The target was a DUF3310 domain-containing protein from Caudoviricetes, possibly one domain of a longer chain. Its site comprised helices and adjoining loops, where nonpolar side chains lay among many acidic and several basic ones.

Target sequence: MTHDPVNHPDHYTSHPSGVECIEITRWLSFDVGNAVKYVWRAGLKEATEPAEDLGKARFYLLDMLGKLPSRNISPPPREAKHLLVRVITAESEQYGEDHPRVWFYRFIRDGMYPQALKELDEMLEDLGIGLEL

Starting antibody Fv: VH: QVQLVQSGAEVKKPGSSVKVSCKASGYLFKYYDIHWVRQAPGQGLEWIGYIEIYRGIIEYNQNFKDKATITADESTNTAYMELSSLRSEDTAFYFCAREHRALDYWGQGTTVTVSS VL: DIQLTQSPSSLSASVGDRVTMSCKSSQSLSDSPHGINKLAWYQQKPGKAPKLLIYWASILKSGVPSRFSGSGSGTDFTLTISSLQPEDIATYYCHQSGSGNTFGGGTKLEIK

Predicted starting complex, target first:
């Protein structure tokens, strides 16, 4: 199967769910949206630097968790949750129900951001990346 | 590499107190719960309590709520457990452990011996 | 409070044997909304800290030999060693974190 990496980067890297990343991230805060975006990018077949992208996702979650009081951190709105369910289903079929990618998206959907961060840390550790700041 | 390093062995008199430290490295200390577990000589594992450092929540086993005090210092990445009013039956190994999905990394253990 | 009952309390087997041990919870450990059974298995060798083997009932911790597996849900859980090795001499503990925190009494495994 052939794709066009030159003209349509998002097209050639379409998620198996059929959902586009921006359909979800436009509903999310800057930090949460970027965390989702970079986990999304790290999982694409054409990803060349998944560890770098996971590190970027981690940066954005840490920025939010470290700078905002927990009461100011909101779960995704219903519009994003609905689409995240489809993403979770497709990720589960591809990676298995227990994969850290799948649990990352579940925790994002449910607004459990410290737990999502821990799943990111597991993905980075599986790639051999140190996690101290 | 995640690592938990505990303070050294303690020999104490009945009625005194002891404070065991657990220094964490290799991960973001604030975002992971720290549990404390006791093991008397020849006995099983007994859960003492935990601290959820991010939210500042501390929970104890009912059997230890008047015995143990759990704290953490984010500036030094160190968790503490203090045992008060020591008795001979407090003689045990004491472990700290980090939680991610389960108790995935453990300290080496600290022996506390209470004898007259 | 949830109680965990491990059986047998001790077990003797030969190298190469398939070994099973049980952990039974006084209450269901299924966690809503994700359906997680917060049940873990630990190996402890004499004089050492416990090591995590299995979490969420059935998931193998990275770096743990594949001869270890966990199964069960709700109240009944099993740890299996498919082909016992000499280095598997240890005491095995289950632990729940679904409602409070509880350890089982342990199963001591010896090689014949």
């Amino acid at each position: 199967m052939t794709h066009d990496p030159v003209n349509h980067p998002d097209h050639y890297t379409s998620h198996p769910s059929g959902v586009e990343c921006i359909e979800i991230t436009r509903w999310l805060s800057f930090d949460v949206g970027n965390a989702v975006k970079y986990v999304w990018r790290a999982g694409l077949k054409e990803a060349t630097e998944p560890a770098e992208d996971l590190g970027k996702a981690r940066f954005y979650l840490l920025d939010m968790l470290g700078k905002l009081p927990s009461r100011n951190i909101s779960p995704p709105p219903r519009e994003a949750k609905h689409l995240l369910v489809r993403v979770i289903t497709a990720e589960s079929e591809q990676y298995g129900e227990d994969h850290p990618r799948v649990w990352f998206y579940r925790f994002i959907r449910d607004g459990m951001y410290p737990q999502a961060l821990k799943e990111l840390d597991e993905m980075l550790e599986d790639l051999g990346i140190g996690l101290e700041l | 590499q995640v690592q938990l390093v505990q303070s050294g062995a303690e020999v104490k008199k009945p009625g005194s107190s002891v404070k065991v430290s657990c220094k964490a490295s290799g991960y973001l200390f604030k975002y992971y719960d720290i549990h404390w577990v006791r093991q008397a000589p020849g006995q099983g594992l007994e859960w003492i309590g935990y601290i959820e450092i991010y939210r500042g929540i501390i929970e104890y086993n009912q059997n230890f709520k008047d015995k143990a005090t759990i704290t953490a210092d984010e500036s030094t990445n160190t968790a503490y457990m203090e045992l008060s009013s020591l008795r001979s039956e407090d003689t045990a190994f004491y472990f700290c452990a980090r939680e991610h999905r389960a108790l995935d990394y453990w300290g080496q253990g600290t022996t506390v011996t209470v004898s007259s | 409070d949830i109680q965990l009952t491990q059986s047998p309390s001790s077990l003797s087997a030969s190298v190469g044997d398939r070994v099973t041990m049980s952990c039974k919870s006084s209450q269901s450990l299924s966690d809503s909304p994700h359906g997680i059974n917060k049940l873990a298995w630990y190996q402890q060798k004499p004089g050492k800290a416990p090591k995590l083997l299995i979490y969420w009932a059935s998931i193998l911790k990275s770096g743990v030999p594949s001869r270890f597996s966990g199964s069960g849900s709700g109240t009944d859980f099993t740890l299996t060693i498919s082909s016992l090795q000499p280095e598997d001499i240890a005491t095995y503990y289950c632990h729940q974190s679904g409602s409070g925190n509880t350890f089982g009494g342990g199963t001591k495994l010896e090689i014949k």

Binder residues carry the prefix H: (heavy chain) or L: (light chain), target residues carry none, and numbering is sequential along each chain. All structures and changes in binding described here were computed rather than measured. Each round was compared with the template, the best design up to that point.

Round 1 changed H:leucine 28 to isoleucine and H:tyrosine 31 to serine in CDR-H1. H:Leu28 had packed against Leu62 and Leu133, and H:Tyr31 against Leu62, Leu65 and Leu117. Predicted affinity stayed about level, and the template was kept. The binder shifted, bringing H:Ile28 against Asp121, Glu125 and Gly130, while H:Ser31 hydrogen-bonded to Asp121. The new contacts may have offset the lost nonpolar packing.

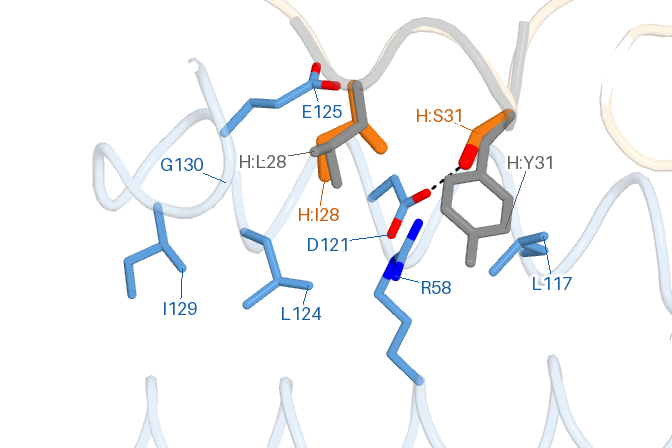
H:Leu28 to isoleucine and H:Tyr31 to serine near Asp121 and Glu125, with the old binder overlaid on the new pose (old side chains gray, new orange, target residues blue). The close-ups each come from a single predicted structure, whose polar contacts are dashed; the description keeps to bonds found in a majority of the models.

Round 2 changed H:tyrosine 54 to glycine and H:histidine 100 to asparagine. The tyrosine, in CDR-H2, had rested on Leu65 and Pro114; the histidine, in CDR-H3, had packed against Lys118 and hydrogen-bonded to Glu122. Computed binding went down sharply. No reliable pose emerged, perhaps because two anchors were weakened together.

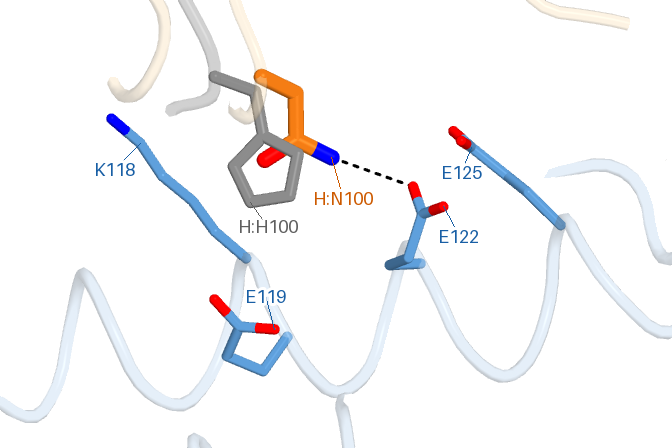
H:His100 to asparagine, with Lys118, Glu119 and Glu122.

Round 3 substituted H:tyrosine 32 to methionine, at a CDR-H1 position that had packed against Lys118 and hydrogen-bonded to Asp121. This was expected to reduce affinity greatly. The complex could not be modelled with confidence. Methionine lacks the ring and hydroxyl that probably supported the starting pose.

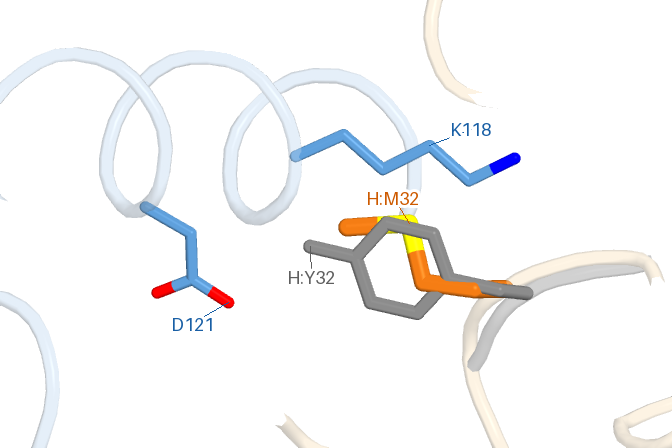
H:Tyr32 to methionine, with Lys118 and Asp121.

Round 4 changed the same residue, H:tyrosine 32, to threonine. Predicted affinity decreased steeply, and the binder's placement was uncertain. Threonine has a hydroxyl, but was presumably too short to reproduce either contact.

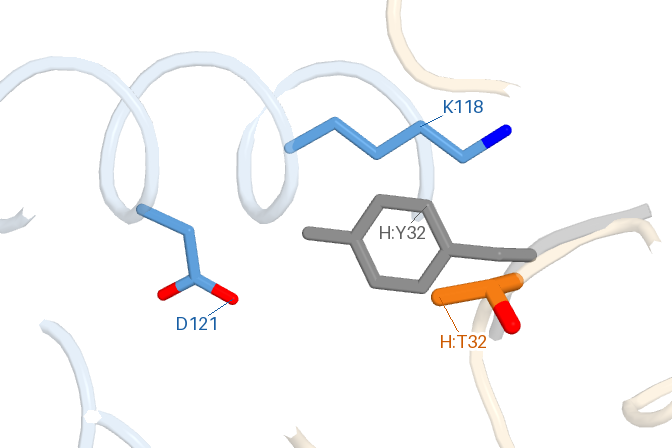
H:Tyr32 to threonine, with Lys118 and Asp121.

Round 5 combined H:tyrosine 32 to asparagine with H:tyrosine 54 to leucine, replacing the rings beside Lys118 and Leu65, respectively. Computed binding went far down, without a dependable pose. The preceding rounds suggested that losing H:Tyr32 could suffice to explain this.

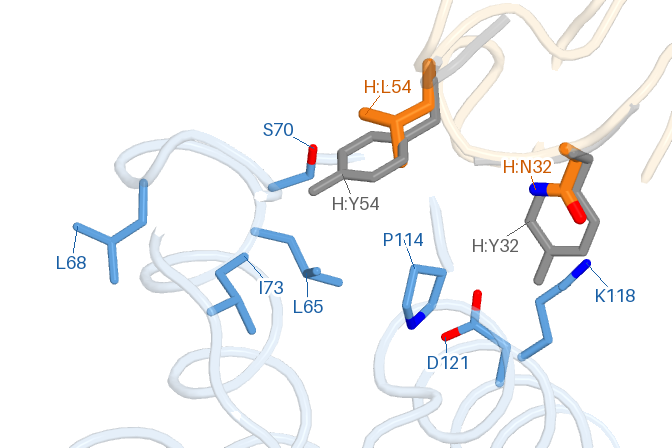
H:Tyr32 to asparagine and H:Tyr54 to leucine, overlaid on the earlier design's pose near Lys118, Asp121, Leu65 and Pro114.

Round 6 changed H:tyrosine 31 to glutamate and H:tyrosine 54 to alanine. Both rings had covered the nonpolar patch around Leu65. A large decrease in affinity was predicted, and no convincing complex formed. A charge among leucines and a much smaller neighbor were both plausible causes.

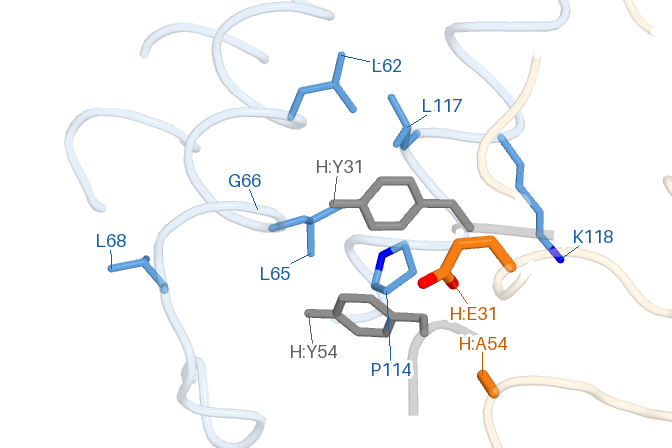
H:Tyr31 to glutamate and H:Tyr54 to alanine, with Leu62, Leu65, Pro114 and Leu117.

Round 7 changed H:tyrosine 27 to tryptophan in CDR-H1 and L:proline 33 to glutamine in CDR-L1. Neither original residue had touched the target consistently. Computed binding went up, and this variant became the template. H:Trp27 grazed Glu132, L:Gln33 grazed Asp110, and H:His100 gained a hydrogen bond to Glu119. Such light contacts did not clearly explain the gain or single out either substitution.

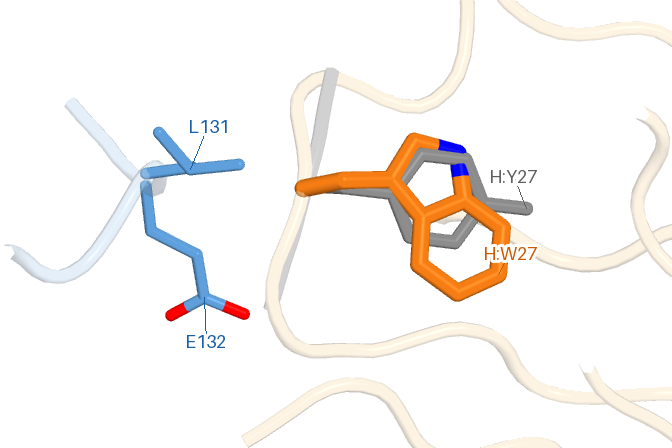
H:Tyr27 to tryptophan, with Leu131 and Glu132.

Round 8 paired H:tyrosine 54 to valine with H:histidine 100 to tyrosine. In this template, H:Tyr54 packed against Leu65, Ser70 and Pro114 and hydrogen-bonded to the Leu65 backbone; H:His100 lay against Lys118 and Glu122 and bonded to Glu119. Predicted affinity decreased. H:Tyr100 preserved the histidine's contacts and H:Arg98 gained a salt bridge to Glu125, but H:Val54 lost steady contact, making it the likelier cause.

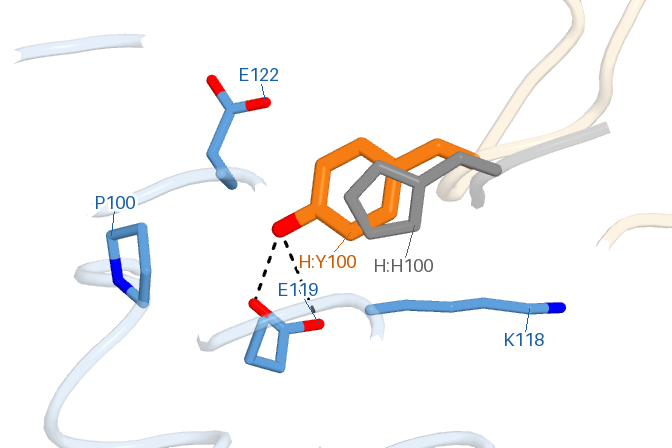
H:His100 to tyrosine, with Lys118, Glu119 and Glu122.

Round 9 changed H:arginine 55 to asparagine and L:histidine 34 to glutamine. The arginine had only brushed Ser70, whereas the histidine had packed against Trp103 and hydrogen-bonded to Asp110. The pair was expected to reduce affinity substantially. H:Asn55 made no steady contact, and H:His100 switched from Glu119 to Glu122. L:Gln34 still met Trp103 but lost the Asp110 bond, which may have mattered, although neither substitution was tested alone.

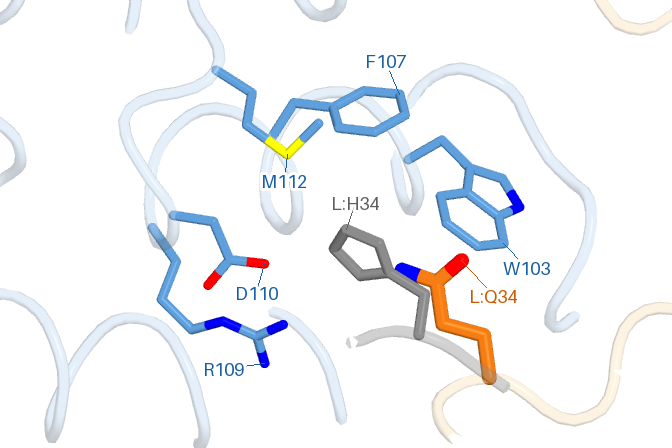
L:His34 to glutamine, with Trp103, Phe107 and Asp110.

Round 10 changed H:tyrosine 54 to leucine and H:histidine 100 to serine, again at the contacts with Leu65 and Lys118. Computed binding went down. H:Leu54 retained only Pro114, and H:Ser100 scarcely reached Lys118. New packing of L:Trp56 against Phe107 apparently could not repay the lost surface and hydrogen bonds.

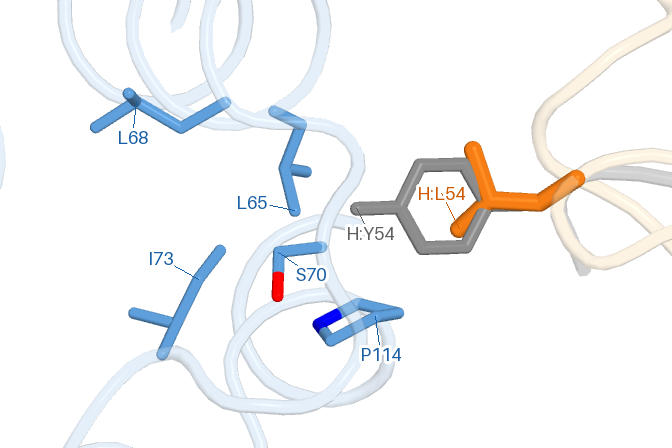
H:Tyr54 to leucine, with Leu65, Ser70 and Pro114.

Round 11 made one substitution, H:tyrosine 31 to leucine, facing Leu62, Leu65 and Leu117. Predicted affinity decreased markedly, with no trustworthy pose. Nonpolar character alone seemed insufficient: leucine may have been unable to replace the ring, yet too bulky for the shift seen with serine.

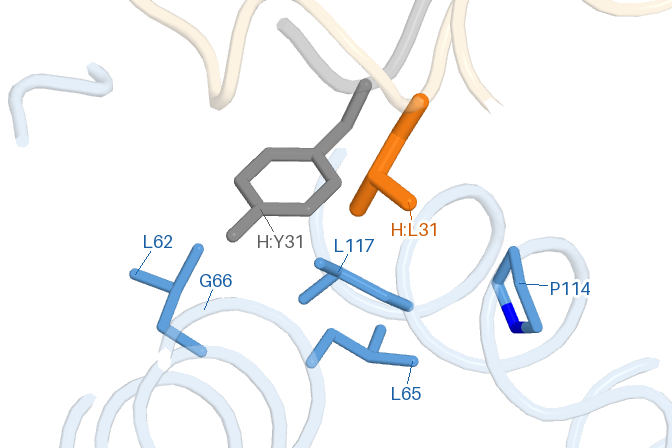
H:Tyr31 to leucine, with Leu62, Leu65 and Leu117.

Round 12 changed H:tyrosine 31 to glycine and H:tyrosine 54 to isoleucine, removing both rings from the Leu65 patch. The combination was expected to enhance affinity and became the template. The binder shifted: H:Gly31 lightly touched Arg58, Leu117, Lys118 and Asp121, while H:Ile54 packed against Leu62 and Leu65. H:Leu28 left Leu62 and Leu133 for Asp121, Leu124 and a backbone hydrogen bond to Glu125, and H:Tyr32 lost its Asp121 bond. Glycine may have made room for isoleucine to take over the patch, though their contributions were not separated.

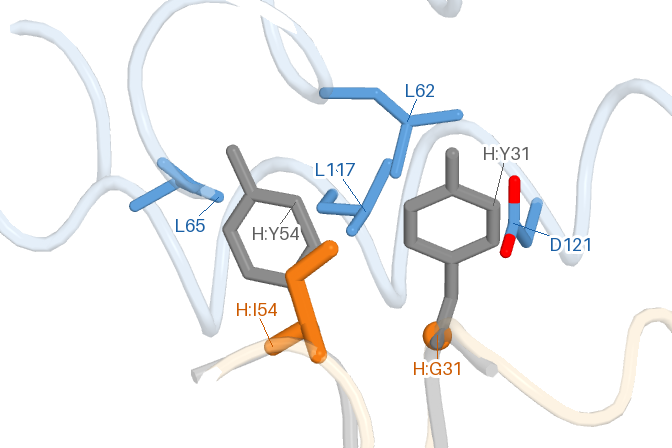
H:Tyr31 to glycine and H:Tyr54 to isoleucine near Leu62, Leu65 and Leu117, with the old binder overlaid on the new pose.

Round 13 changed H:glycine 26 to serine, where CDR-H1 had skimmed Gly130 and Leu131. Predicted affinity increased, and the substitution was carried forward. H:Ser26 hydrogen-bonded to the Gly130 backbone, probably securing the loop, and H:Trp27 packed against Gly130. The H:Leu28 backbone exchanged Glu125 for Arg58, the H:Gly31 backbone bonded to Lys118, and H:Tyr32 withdrew from Lys118 and Asp121.

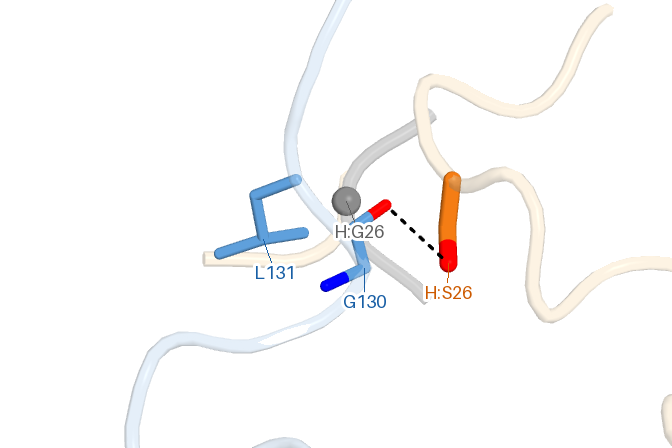
H:Gly26 to serine near Gly130 and Leu131, with the old binder overlaid on the new pose.

Round 14 changed H:tyrosine 32, by then just touching Glu125, to glycine. Computed binding was essentially unchanged, and the template remained. H:Gly32 made no steady contact; H:Gly31 lost its Lys118 bond, while H:His100 gained packing against Glu122. The ring needed in the starting pose had apparently become dispensable.

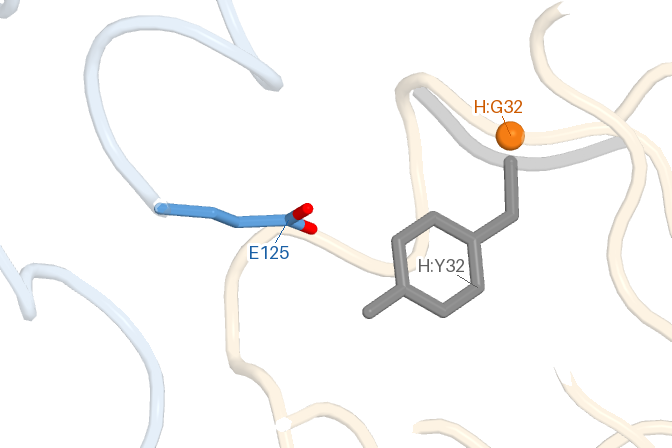
H:Tyr32 to glycine, with Glu125.

Round 15 changed H:tryptophan 27 to asparagine and H:isoleucine 57 to glutamine. The tryptophan had packed against Ile129 and Gly130, with a backbone-to-backbone hydrogen bond to the latter; the isoleucine had no steady contact. Predicted affinity held about constant, so neither substitution was adopted. H:Asn27 kept both Gly130 interactions and H:Gln57 stayed clear of the target, suggesting that the backbone at H:27 mattered more than the ring.

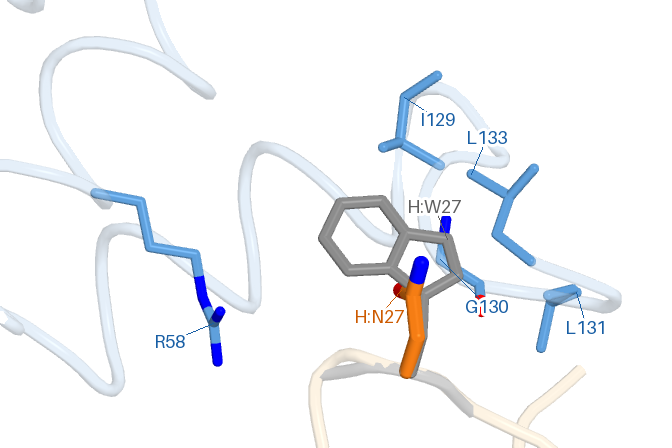
H:Trp27 to asparagine, with Ile129 and Gly130.

The best design came from round 13 and carried H:Ser26, H:Trp27, H:Gly31, H:Ile54 and L:Gln33. Its predicted affinity was far above that of the starting antibody, and its interface was modelled with confidence.

Final sequence: VH: QVQLVQSGAEVKKPGSSVKVSCKASSWLFKGYDIHWVRQAPGQGLEWIGYIEIIRGIIEYNQNFKDKATITADESTNTAYMELSSLRSEDTAFYFCAREHRALDYWGQGTTVTVSS VL: DIQLTQSPSSLSASVGDRVTMSCKSSQSLSDSQHGINKLAWYQQKPGKAPKLLIYWASILKSGVPSRFSGSGSGTDFTLTISSLQPEDIATYYCHQSGSGNTFGGGTKLEIK

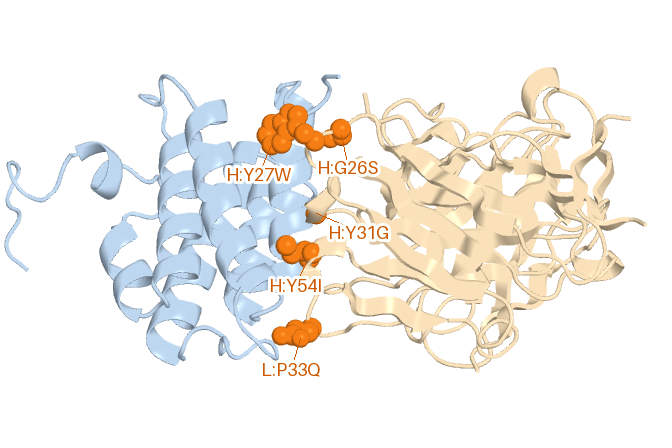
The final complex, with the target pale blue, the binder pale orange, and side chains differing from the start as orange spheres.

The predictions favored a CDR-H1 lying close to the target: a small hydrogen-bonding residue at H:26 for the Gly130 backbone, leucine at H:28 beside Leu124, and glycine at H:31 paired with isoleucine at H:54 to cover Leu62 and Leu65. In the preferred model, H:Arg98, H:His100 and H:Arg101 engaged the acidic cluster of Glu119, Glu122 and Glu125, where H:Asp104 remained a possible source of repulsion, and H:Asp33 paired with Lys118. L:His34, L:Ile36 and L:Trp56 packed around Trp103, with L:Gln33 and L:His34 hydrogen-bonding to Asp110.

The predictions disfavored leucine at H:31 and, within paired substitutions, glutamate there, smaller polar residues at H:100, loss of L:His34, and shortening H:54 without also making room at H:31. They also disfavored replacing H:Tyr32 while it still engaged Lys118 and Asp121, a constraint that lapsed after the binder shifted.